# Editing an antibody Fv against an Actinomyces helix-turn-helix transcriptional regulator

Target sequence: MMRASSASRPDLVLSALLVDQAEPWVTTTRRLARSGASAREAARALDWSERTLRRRMLKNFGYGYATLVRVERAHRARSLLQRGLSPADVSAMTGYADQSHLTREFARMVGVTPAQFSEAAKRSTLLPSGSSTVA

Starting Fv, numbered sequentially along each chain: VH: EVKLVESGGGLVQPGGSLRLSCATSGFTFSDYHMAWVRQPPGKALEWLAFIERELEDSTTDYSASVKGRFTISRDNSQSILYLQMNTLRAEDSATYYCARGDFINPEDVYWGQGTLVTVSA VL: QVLMTQTPLSLPVSLGDQASISCRSSQSLQLSPDTNGLEWYLQKPGQSPKLLIYKASNRASGVPDRFSGSGSGTDFTLKISRVEAEDLGVYYCFQDLFDYPTFGGGTKLEIK

This is the structural model for those sequences.
């Protein structure tokens, strides 16, 4: 069976939100990534080696911890764009080196550019305070 | 159809070098992590090396038995996986398989047919 | 690293017999209360390994229902209810949950 989804839906932020969070280590790991903890710090918090963390991340998320840190940063950027902030302000608030860095990373993690995402959000009949955000 | 074809095996003397290639087709190579696994004649399979997909910056990892001597690499534009083997020893004699890994679904793991490496004086 | 111990190393059978292969890991392979990260592979003569079972008990696509996997934690079993000629080869258990992926030593299923 050819898997239509393996390369056709590169929204890694949405994928991370759908990972089964019944397992405590998954929730803990996402929190550590959001806080900017290193892979070494996250592995230590879980009482795992960095190699074990890498293996468990690949099996559950389909990517490693360093990528999860990038995904969580993009998640925060996505939320700010939905609230109407400009890509320049979002870049500065979320710790991207510049707007070009935000654009490349956001497109890689979310599947569309910040400008495309903002334009789609403006076309919504909902005001910036309305929500179509993923919980 | 997913295809993985190894090549570059052969006879080599101890201390020598070989470069194995794995030509791939039938999938978007840059979206998948890849691995090398070997099997000495009549013995068990041994995982050797792993290289992550392009999104993961092609990060590599190695078994202790080959770290420092073997180098896994990939050419995403040509869809080819490589294994550079240096400082070869008699115990490196084996059939070498490339494998396409899958992060979530082990049913999407595919193996090549293997290439034989013989390290003999 | 995780040691995977298979028994027996050789299992001679007659066609139609039931076969049972054991795998013991040096560390628990349990992922959740109901799931374990153990895989079984079959390598037929002259072929590359093929996945039979994943998560200890789930059959891969195209694998006949005469194959069944069971067990949890550190002890796992692969059973073949009626051995057929195409089932001959070497069976390997496998894990990739820890620092290094490891295979069991293999169990050769062969005709008496």
């Amino acid at each position: 069976m050819m898997r239509a989804s393996s390369a056709s839906r590169p929204d890694l932020v949405l994928s991370a939100l759908l990972v089964d969070q019944a397992e405590p280590w998954v929730t803990t790991t996402r929190r550590l990534a959001r806080s900017g903890a290193s892979a070494r710090e996250a592995a230590r918090a879980l009482d795992w080696s960095e190699r074990t963390l890498r293996r468990r991340m690949l099996k559950n998320f389909g990517y490693g911890y360093a990528t999860l840190v990038r995904v969580e940063r993009a998640h925060r950027a996505r939320s700010l764009l939905q609230r109407g902030l400009s890509p320049a302000d979002v870049s500065a608030m979320t710790g991207y080196a510049d707007q070009s860095h935000l654009t490349r990373e956001f497109a890689r993690m979310v599947g569309v550019t910040p400008a495309q995402f903002s334009e789609a959000a403006k076309r919504s009949t909902l005001l910036p305070s309305g929500s179509s955000t993923v919980a | 159809e997913v295809k993985l074809v190894e090549s570059g095996g052969g006879l080599v003397q101890p201390g020598g070098s070989l470069r194995l290639s794995c030509a791939t087709s039938g999938f978007t190579f840059s979206d998948y992590h890849m691995a090398w696994v070997r099997q000495p004649p009549g013995k068990a399979l041994e995982w050797l090396a792993f290289i992550e997909r392009e999104l993961e910056d092609s990060t590599t990892d190695y078994s202790a038995s080959v770290k420092g001597r073997f180098t896994i690499s990939r050419d995403n534009s040509q869809s080819i996986l490589y294994l550079q083997m240096n400082t070869l020893r008699a115990e490196d004699s084996a059939t070498y398989y490339c494998a396409r890994g899958d992060f979530i679904n082990p049913e999407d793991v595919y193996w090549g047919q293997g290439t034989l490496v013989t390290v003999s004086a | 690293q995780v040691l995977m111990t298979q028994t027996p190393l050789s299992l001679p059978v007659s066609l139609g017999d039931q076969a049972s292969i054991s795998c013991r890991s040096s560390q628990s392979l349990q992922l959740s209360p109901d799931t374990n990260g153990l895989e079984w592979y079959l390598q037929k003569p002259g072929q590359s390994p093929k996945l039979l079972i994943y998560k200890a008990s789930n059959r891969a696509s195209g694998v006949p229902d005469r194959f069944s996997g069971s067990g949890s934690g550190t002890d796992f079993t692969l059973k073949i209810s009626r051995v057929e000629a195409e089932d001959l080869g070497v069976y390997y258990c496998f894990q990739d949950l820890f620092d290094y992926p490891t295979f069991g030593g293999g169990t050769k299923l062969e005709i008496k």

All structures and binding effects described here are computed predictions rather than measurements.

## Step 1: light-chain D96→E/D99→A

Both aspartates lie in CDR-L3 of the starting design, the first template, which has no reliably modelled position on the target. With D96→E/D99→A installed, the Fv is predicted to be an inferior binder, and the edits are dropped. One acid is lengthened and another removed, but the variant also lacks a dependable pose, so contacts cannot explain the loss.

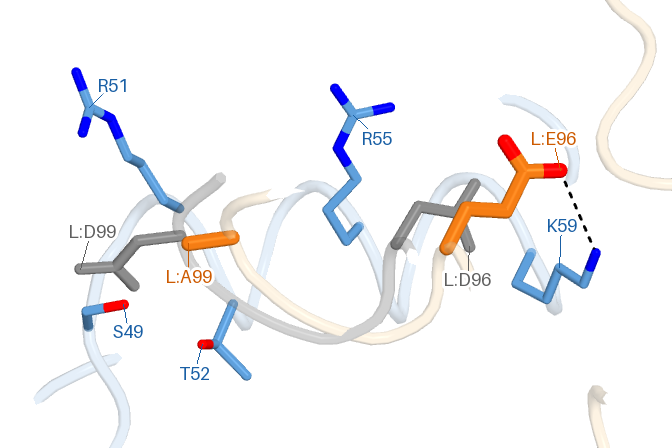
Light-chain D96→E/D99→A with target S49, R51, T52, R55 and K59, showing old side chains in gray, new ones in orange and target residues in blue. Here and below, any dashes link polar atoms that lie close in one sampled model; the discussion ignores those that don't recur across predictions.

## Step 2: heavy-chain I104→V/light-chain D99→E

Neither heavy-chain I104, in CDR-H3, nor light-chain D99 has contacts that can be assigned. Against the template, the pair leaves predicted binding about unchanged and is not kept. Both edits preserve side-chain character while altering size, and the Fv's placement stays uncertain.

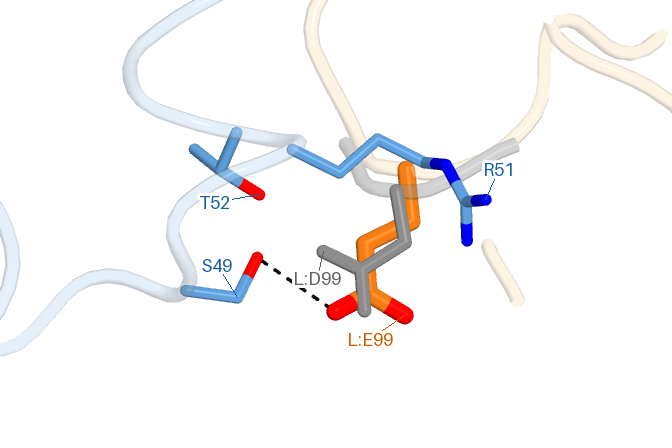
Light-chain D99→E with target S49, R51 and T52.

## Step 3: light-chain Y100→L

Light-chain Y100 is a CDR-L3 aromatic with no established partner. Engineered into the template, Y100→L roughly preserves predicted binding. Exchanging the phenol for an aliphatic group yields no trustworthy pose, and the template stands.

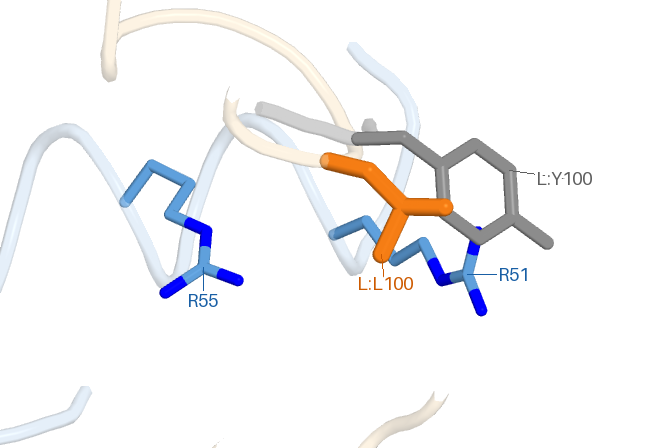
Light-chain Y100→L with target R51 and R55.

## Step 4: heavy-chain E52→Y/T59→S

These CDR-H2 residues likewise have no defined contacts in the template. After E52→Y/T59→S, the Fv is expected to hold the target about as tightly as before. The tyrosine lies against target R54 and L58 and hydrogen-bonds to R55, while the serine hydrogen-bonds to target R54. These contacts bring no clear advantage, and neither edit is retained.

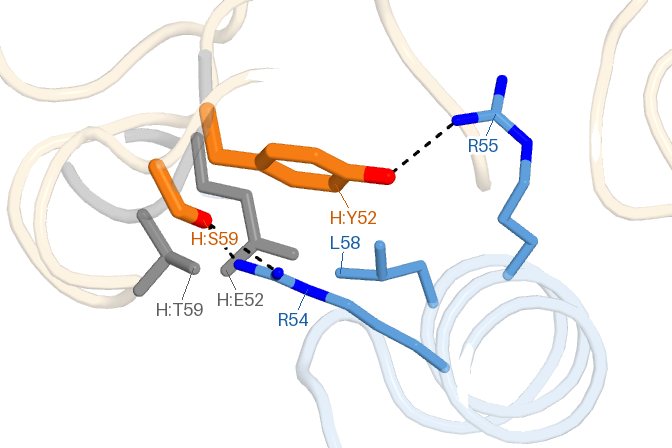
Heavy-chain E52→Y/T59→S with target R54, R55 and L58.

## Step 5: heavy-chain F103→Y/light-chain F98→N

The two phenylalanines sit in CDR-H3 and CDR-L3, still without assignable partners. With both edits installed, the Fv is predicted to be a far superior binder and becomes the template. Heavy-chain Y103 rests against target R55 and L58, and light-chain N98 hydrogen-bonds to target R56. Polar groups plausibly suit this arginine-rich helix better than bare phenyl rings, although the gain cannot be assigned to either edit alone.

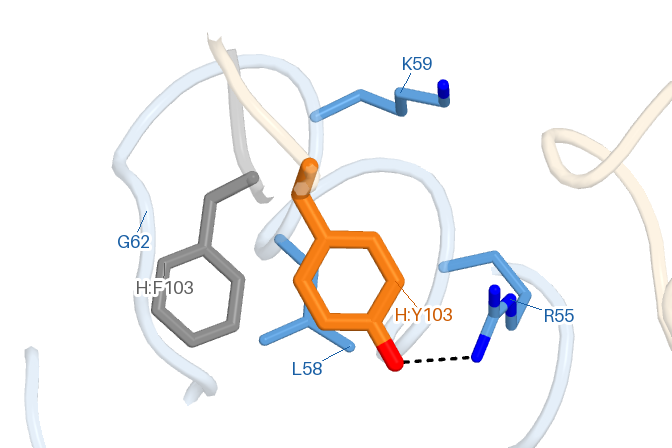
Heavy-chain F103→Y with target R55, L58, K59 and G62.

## Step 6: light-chain L31→P

In CDR-L1, light-chain L31 only grazes target E23, W25, R56, K59 and N60. Against the template, L31→P leaves predicted binding essentially unchanged and is set aside. The proline settles against target R56. Light-chain T35 and the L97 backbone gain hydrogen bonds to target E23 and R56, respectively. Light-chain Q30 loses its backbone bond to target R56, and light-chain L97 its contact with target K59, so gains and losses may cancel.

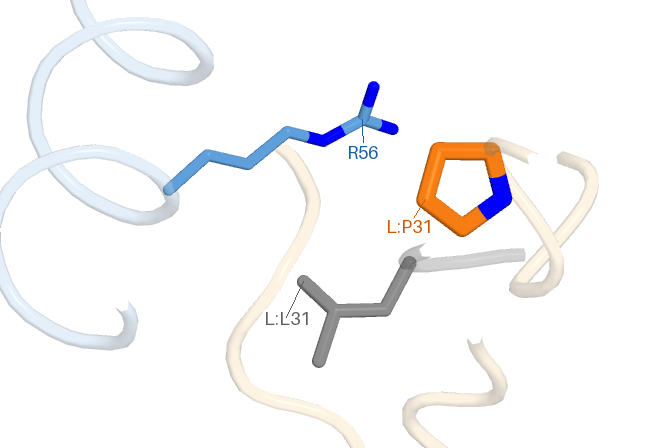
Light-chain L31→P with target R56, the old binder superposed on the new pose.

## Step 7: heavy-chain E52→D/Y103→L

Heavy-chain E52 lies along target R54 and forms a salt bridge with it, while heavy-chain Y103 contacts target R55 and L58. Engineered into the template, E52→D/Y103→L is predicted to loosen binding greatly and is rejected. The variant has no reliable pose. A shorter acid may fail to reach the arginine, and leucine lacks both ring and hydroxyl, but the two effects cannot be separated.

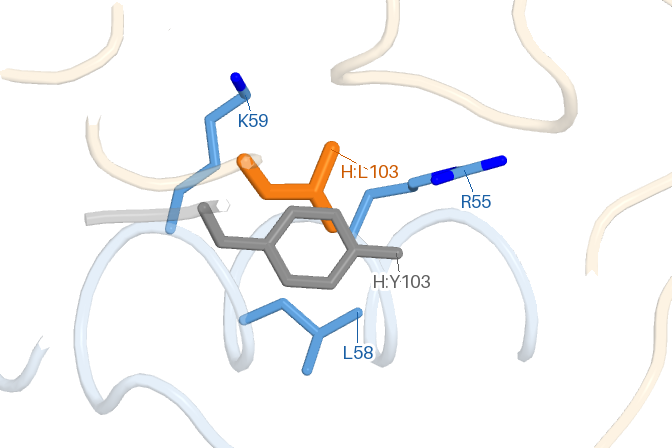
Heavy-chain Y103→L with target R55, L58 and K59.

## Step 8: light-chain L97→E

Light-chain L97, in CDR-L3, leans on target R56 and K59. After L97→E, the Fv is expected to hold the target more loosely, so leucine stays. The glutamate does form a salt bridge with target K59 and a backbone hydrogen bond to R56. However, heavy-chain E56 and T59 lose their interactions with target R54, and heavy-chain Y62 its backbone bond to target R51. The added charge pair apparently does not repay the loss of leucine's nonpolar surface and these wider shifts.

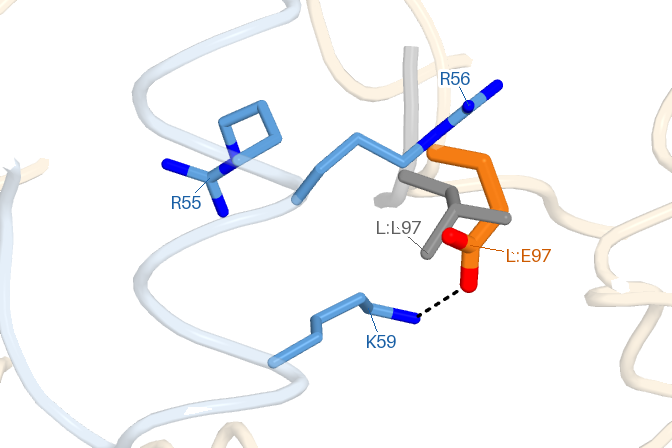
Light-chain L97→E with target R55, R56 and K59.

## Step 9: heavy-chain F50→R

Heavy-chain F50, in CDR-H2, sits against target R55. With F50→R installed, the Fv is predicted to be an equivalent binder, and the template is unchanged. The arginine brings a like charge close to target R55, and light-chain E39 loses its salt bridge with target K59. New contacts from heavy-chain L55 and I104 to target T67 and F61, respectively, may compensate.

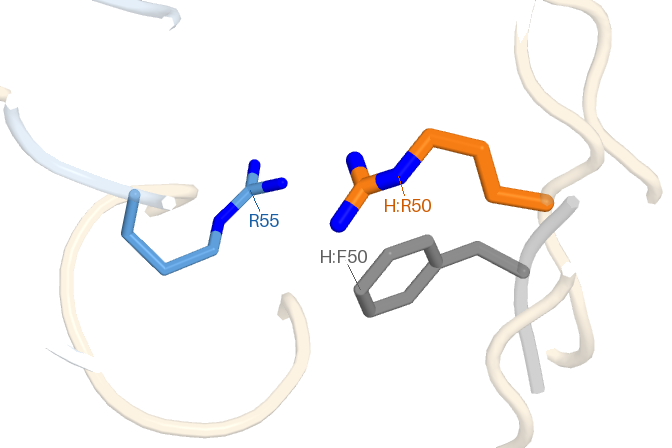
Heavy-chain F50→R with target R55.

## Step 10: heavy-chain L55→M/Y103→L

Heavy-chain L55, in CDR-H2, touches target L12, and heavy-chain Y103 covers target R55 and L58. Against the template, the pair is predicted to give a poorer binder and is discarded. Methionine keeps the target L12 contact and adds a backbone hydrogen bond to R70, whereas the new leucine merely brushes target L58 and G62. Y103→L has now appeared in two weaker variants, which casts suspicion on it without isolating it.

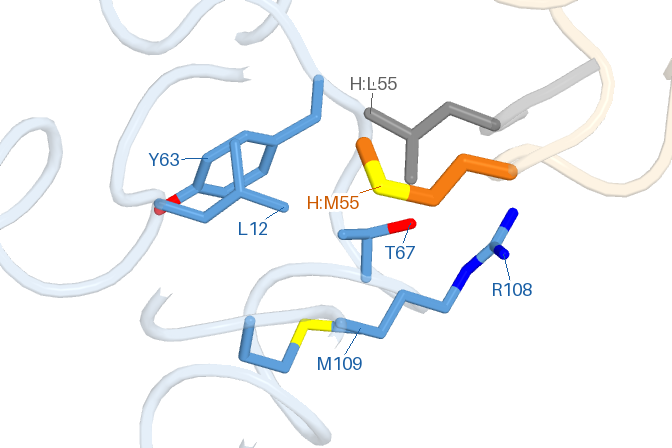
Heavy-chain L55→M with target L12, Y63, T67, R108 and M109.

## Step 11: heavy-chain F50→A

This edit removes the heavy-chain ring that lies against target R55. Engineered into the template, F50→A approximately preserves predicted binding and is not adopted. Alanine makes no persistent target contact, while heavy-chain Y103 extends its contact to target K59. Since arginine is also tolerated, the ring probably contributes little in this pose.

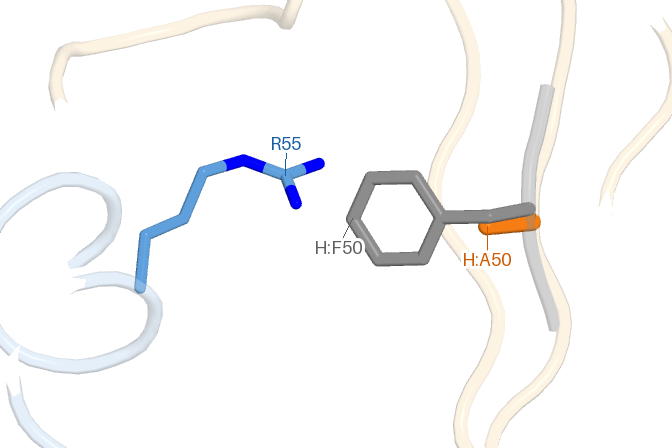
Heavy-chain F50→A with target R55.

## Step 12: light-chain P33→F/D34→G

In CDR-L1, light-chain P33 rests on target E23, and light-chain D34 has no lasting partner. After P33→F/D34→G, the Fv is expected to hold the target more loosely, and the edits are dropped. The phenylalanine makes a backbone hydrogen bond to target E23, the glycine has no steady contact, and several heavy-chain contacts rearrange. Removing a proline while adding a glycine may make the loop too flexible.

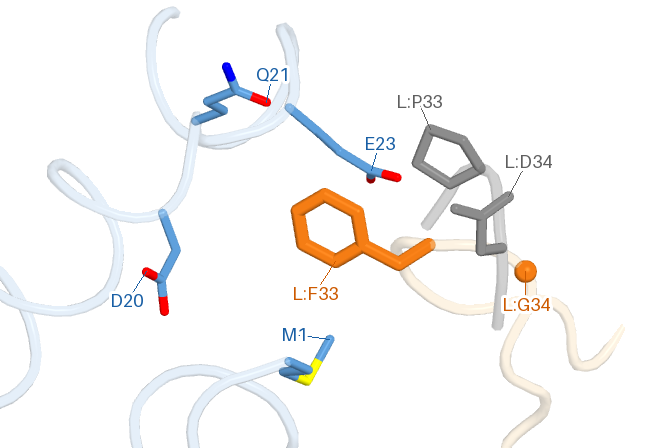
Light-chain P33→F/D34→G with target M1, D20, Q21 and E23.

## Step 13: heavy-chain Y103→Q/light-chain L31→G

Heavy-chain Y103 contacts target R55 and L58, while light-chain L31 skims the surface around target R56. With both edits installed, the Fv is predicted to be an equivalent binder, so the template stands. Glutamine hydrogen-bonds to target R55 and keeps the L58 contact, and glycine makes only glancing contacts. A ring therefore seems dispensable at heavy-chain 103 when the replacement has reach and a polar tip.

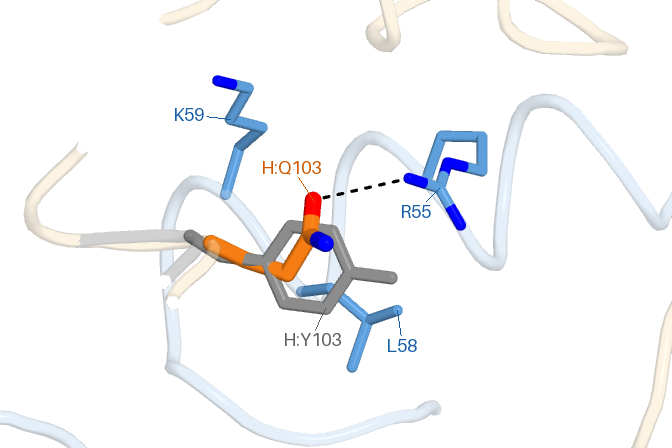
Heavy-chain Y103→Q with target R55, L58 and K59.

## Step 14: heavy-chain I104→M/light-chain L31→P

Heavy-chain I104 touches target G62, and light-chain L31 has only its marginal contacts. Against the template, the pair is predicted to give a better binder, and both edits are carried forward. Methionine spans target F61 and G62, where the helix gives way to a loop, and proline again meets target R56. Because L31→P alone was neutral on this template, the longer, unbranched methionine is the likelier source of the gain, alone or in concert with the proline.

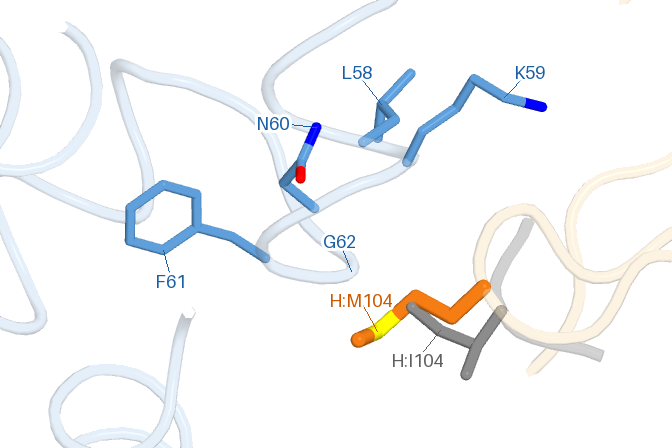
Heavy-chain I104→M with target L58, K59, N60, F61 and G62.

## Step 15: light-chain D96→E/N98→Y

Light-chain D96 forms salt bridges with target R55 and K59 and a backbone hydrogen bond to R55, while light-chain N98 hydrogen-bonds to target R56. Engineered into the template, D96→E/N98→Y is predicted to loosen binding sharply and is rejected. No dependable pose remains. Both replacements are larger and may disrupt closely spaced polar interactions, though neither is tested alone.

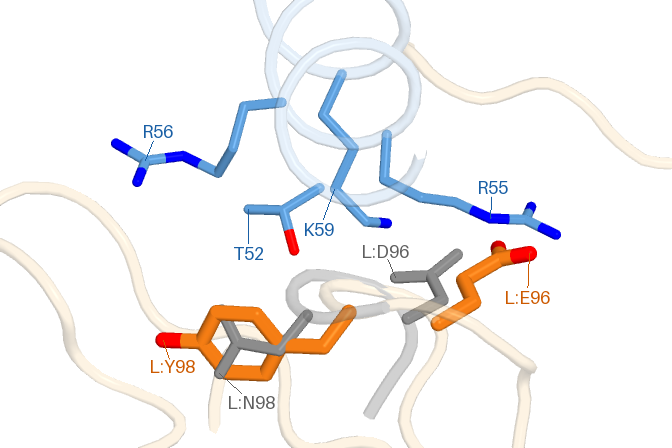
Light-chain D96→E/N98→Y with target T52, R55, R56 and K59.

## Step 16: heavy-chain E52→F

Heavy-chain E52 still lies along target R54 and pairs with its charge. After E52→F, the Fv is expected to hold the target more tightly, and this variant becomes the template. The pose shifts, with the ring against target R54, L58 and G64. Heavy-chain H33 and F50 also reach target L58, and heavy-chain H33 replaces R53 in bonding to the target G62 backbone.

Better burial of target L58 plausibly outweighs the salt bridges that heavy-chain E52 and E56 no longer make with target R54. Tyrosine gave no gain here in step 4, but it came with a second edit and an earlier template.

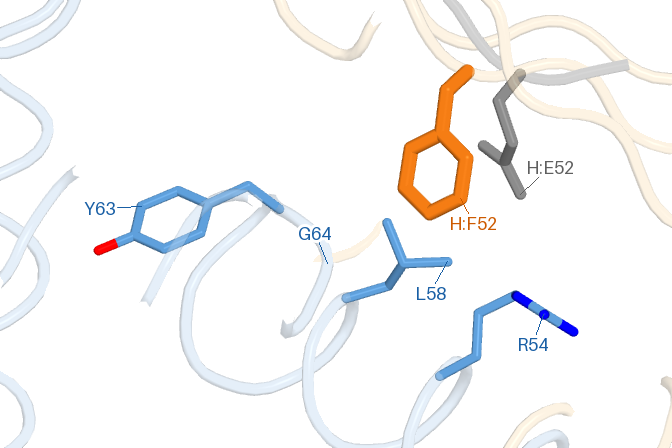
Heavy-chain E52→F with target R54, L58, Y63 and G64.

## Step 17: heavy-chain L55→D/E56→Q

Heavy-chain L55 now contacts target R108 and M109, with a backbone hydrogen bond to R70. Heavy-chain E56 lies against target Y63 and T67 and hydrogen-bonds to T67 and the G64 backbone. With L55→D/E56→Q installed, the Fv is predicted to be a far inferior binder, and the template is kept. Aspartate only skirts target R9 and R70. Glutamine bonds to the target G62 and G64 backbones and retains Y63 but loses T67. Lost nonpolar contact and altered hydrogen bonding may both contribute.

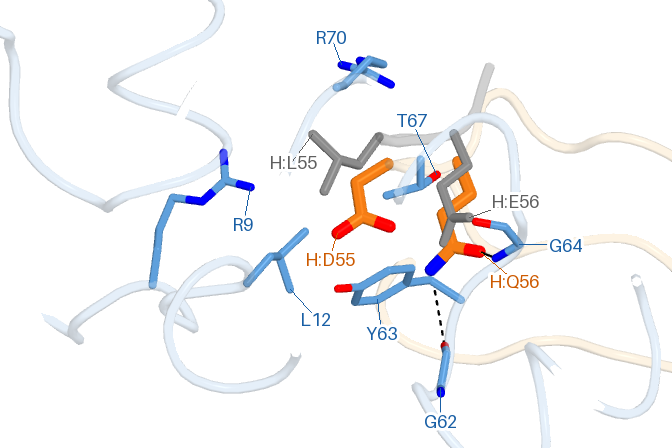
Heavy-chain L55→D/E56→Q with target R9, L12, G62, Y63, G64, T67 and R70.

## Final design and the target's preferences

The best design is the template from step 16, carrying heavy-chain E52→F/F103→Y/I104→M and light-chain L31→P/F98→N. It is predicted to bind far better than the start, through a confidently modelled interface.

Final sequence: VH: EVKLVESGGGLVQPGGSLRLSCATSGFTFSDYHMAWVRQPPGKALEWLAFIFRELEDSTTDYSASVKGRFTISRDNSQSILYLQMNTLRAEDSATYYCARGDYMNPEDVYWGQGTLVTVSA VL: QVLMTQTPLSLPVSLGDQASISCRSSQSLQPSPDTNGLEWYLQKPGQSPKLLIYKASNRASGVPDRFSGSGSGTDFTLKISRVEAEDLGVYYCFQDLNDYPTFGGGTKLEIK

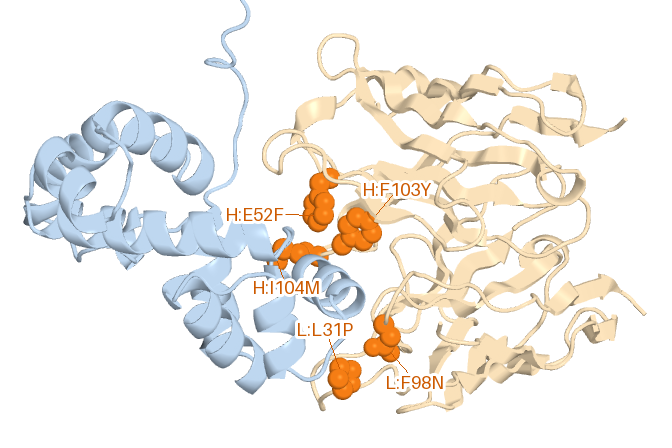
The final complex, with the target in pale blue, the binder in pale orange and side chains that differ from the start as orange spheres.

The interface centers on the basic target helix containing R51 to F61 and the loop that follows. The predictions favor surrounding target L58 with rings, supplied by heavy-chain H33, F50, F52 and Y103, and covering target F61 and G62 with a long nonpolar side chain such as heavy-chain M104. Heavy-chain 103 appears to accept tyrosine or glutamine, and heavy-chain 50 is permissive, at least before the pose shifts.

Around this core, the models pair acids with the target's positive charges: heavy-chain D61 with target R51 and R54, light-chain D96 with target R55, and light-chain E39 with target K59. Target R56 is met by the small amide of light-chain N98 and by nonpolar light-chain L97 and P31. At the edge, the predictions favor keeping heavy-chain L55 against target R108 and M109, and heavy-chain E56 bonded to target G64 and T67.

The predictions disfavor adding acids simply because the target is basic, as glutamate at light-chain 97 shows. On the weaker evidence of paired edits, they also argue against leucine at heavy-chain 103, aspartate at heavy-chain 52 or 55, larger residues at light-chain 96 and 98, and a more flexible CDR-L1 at light-chain 33 and 34.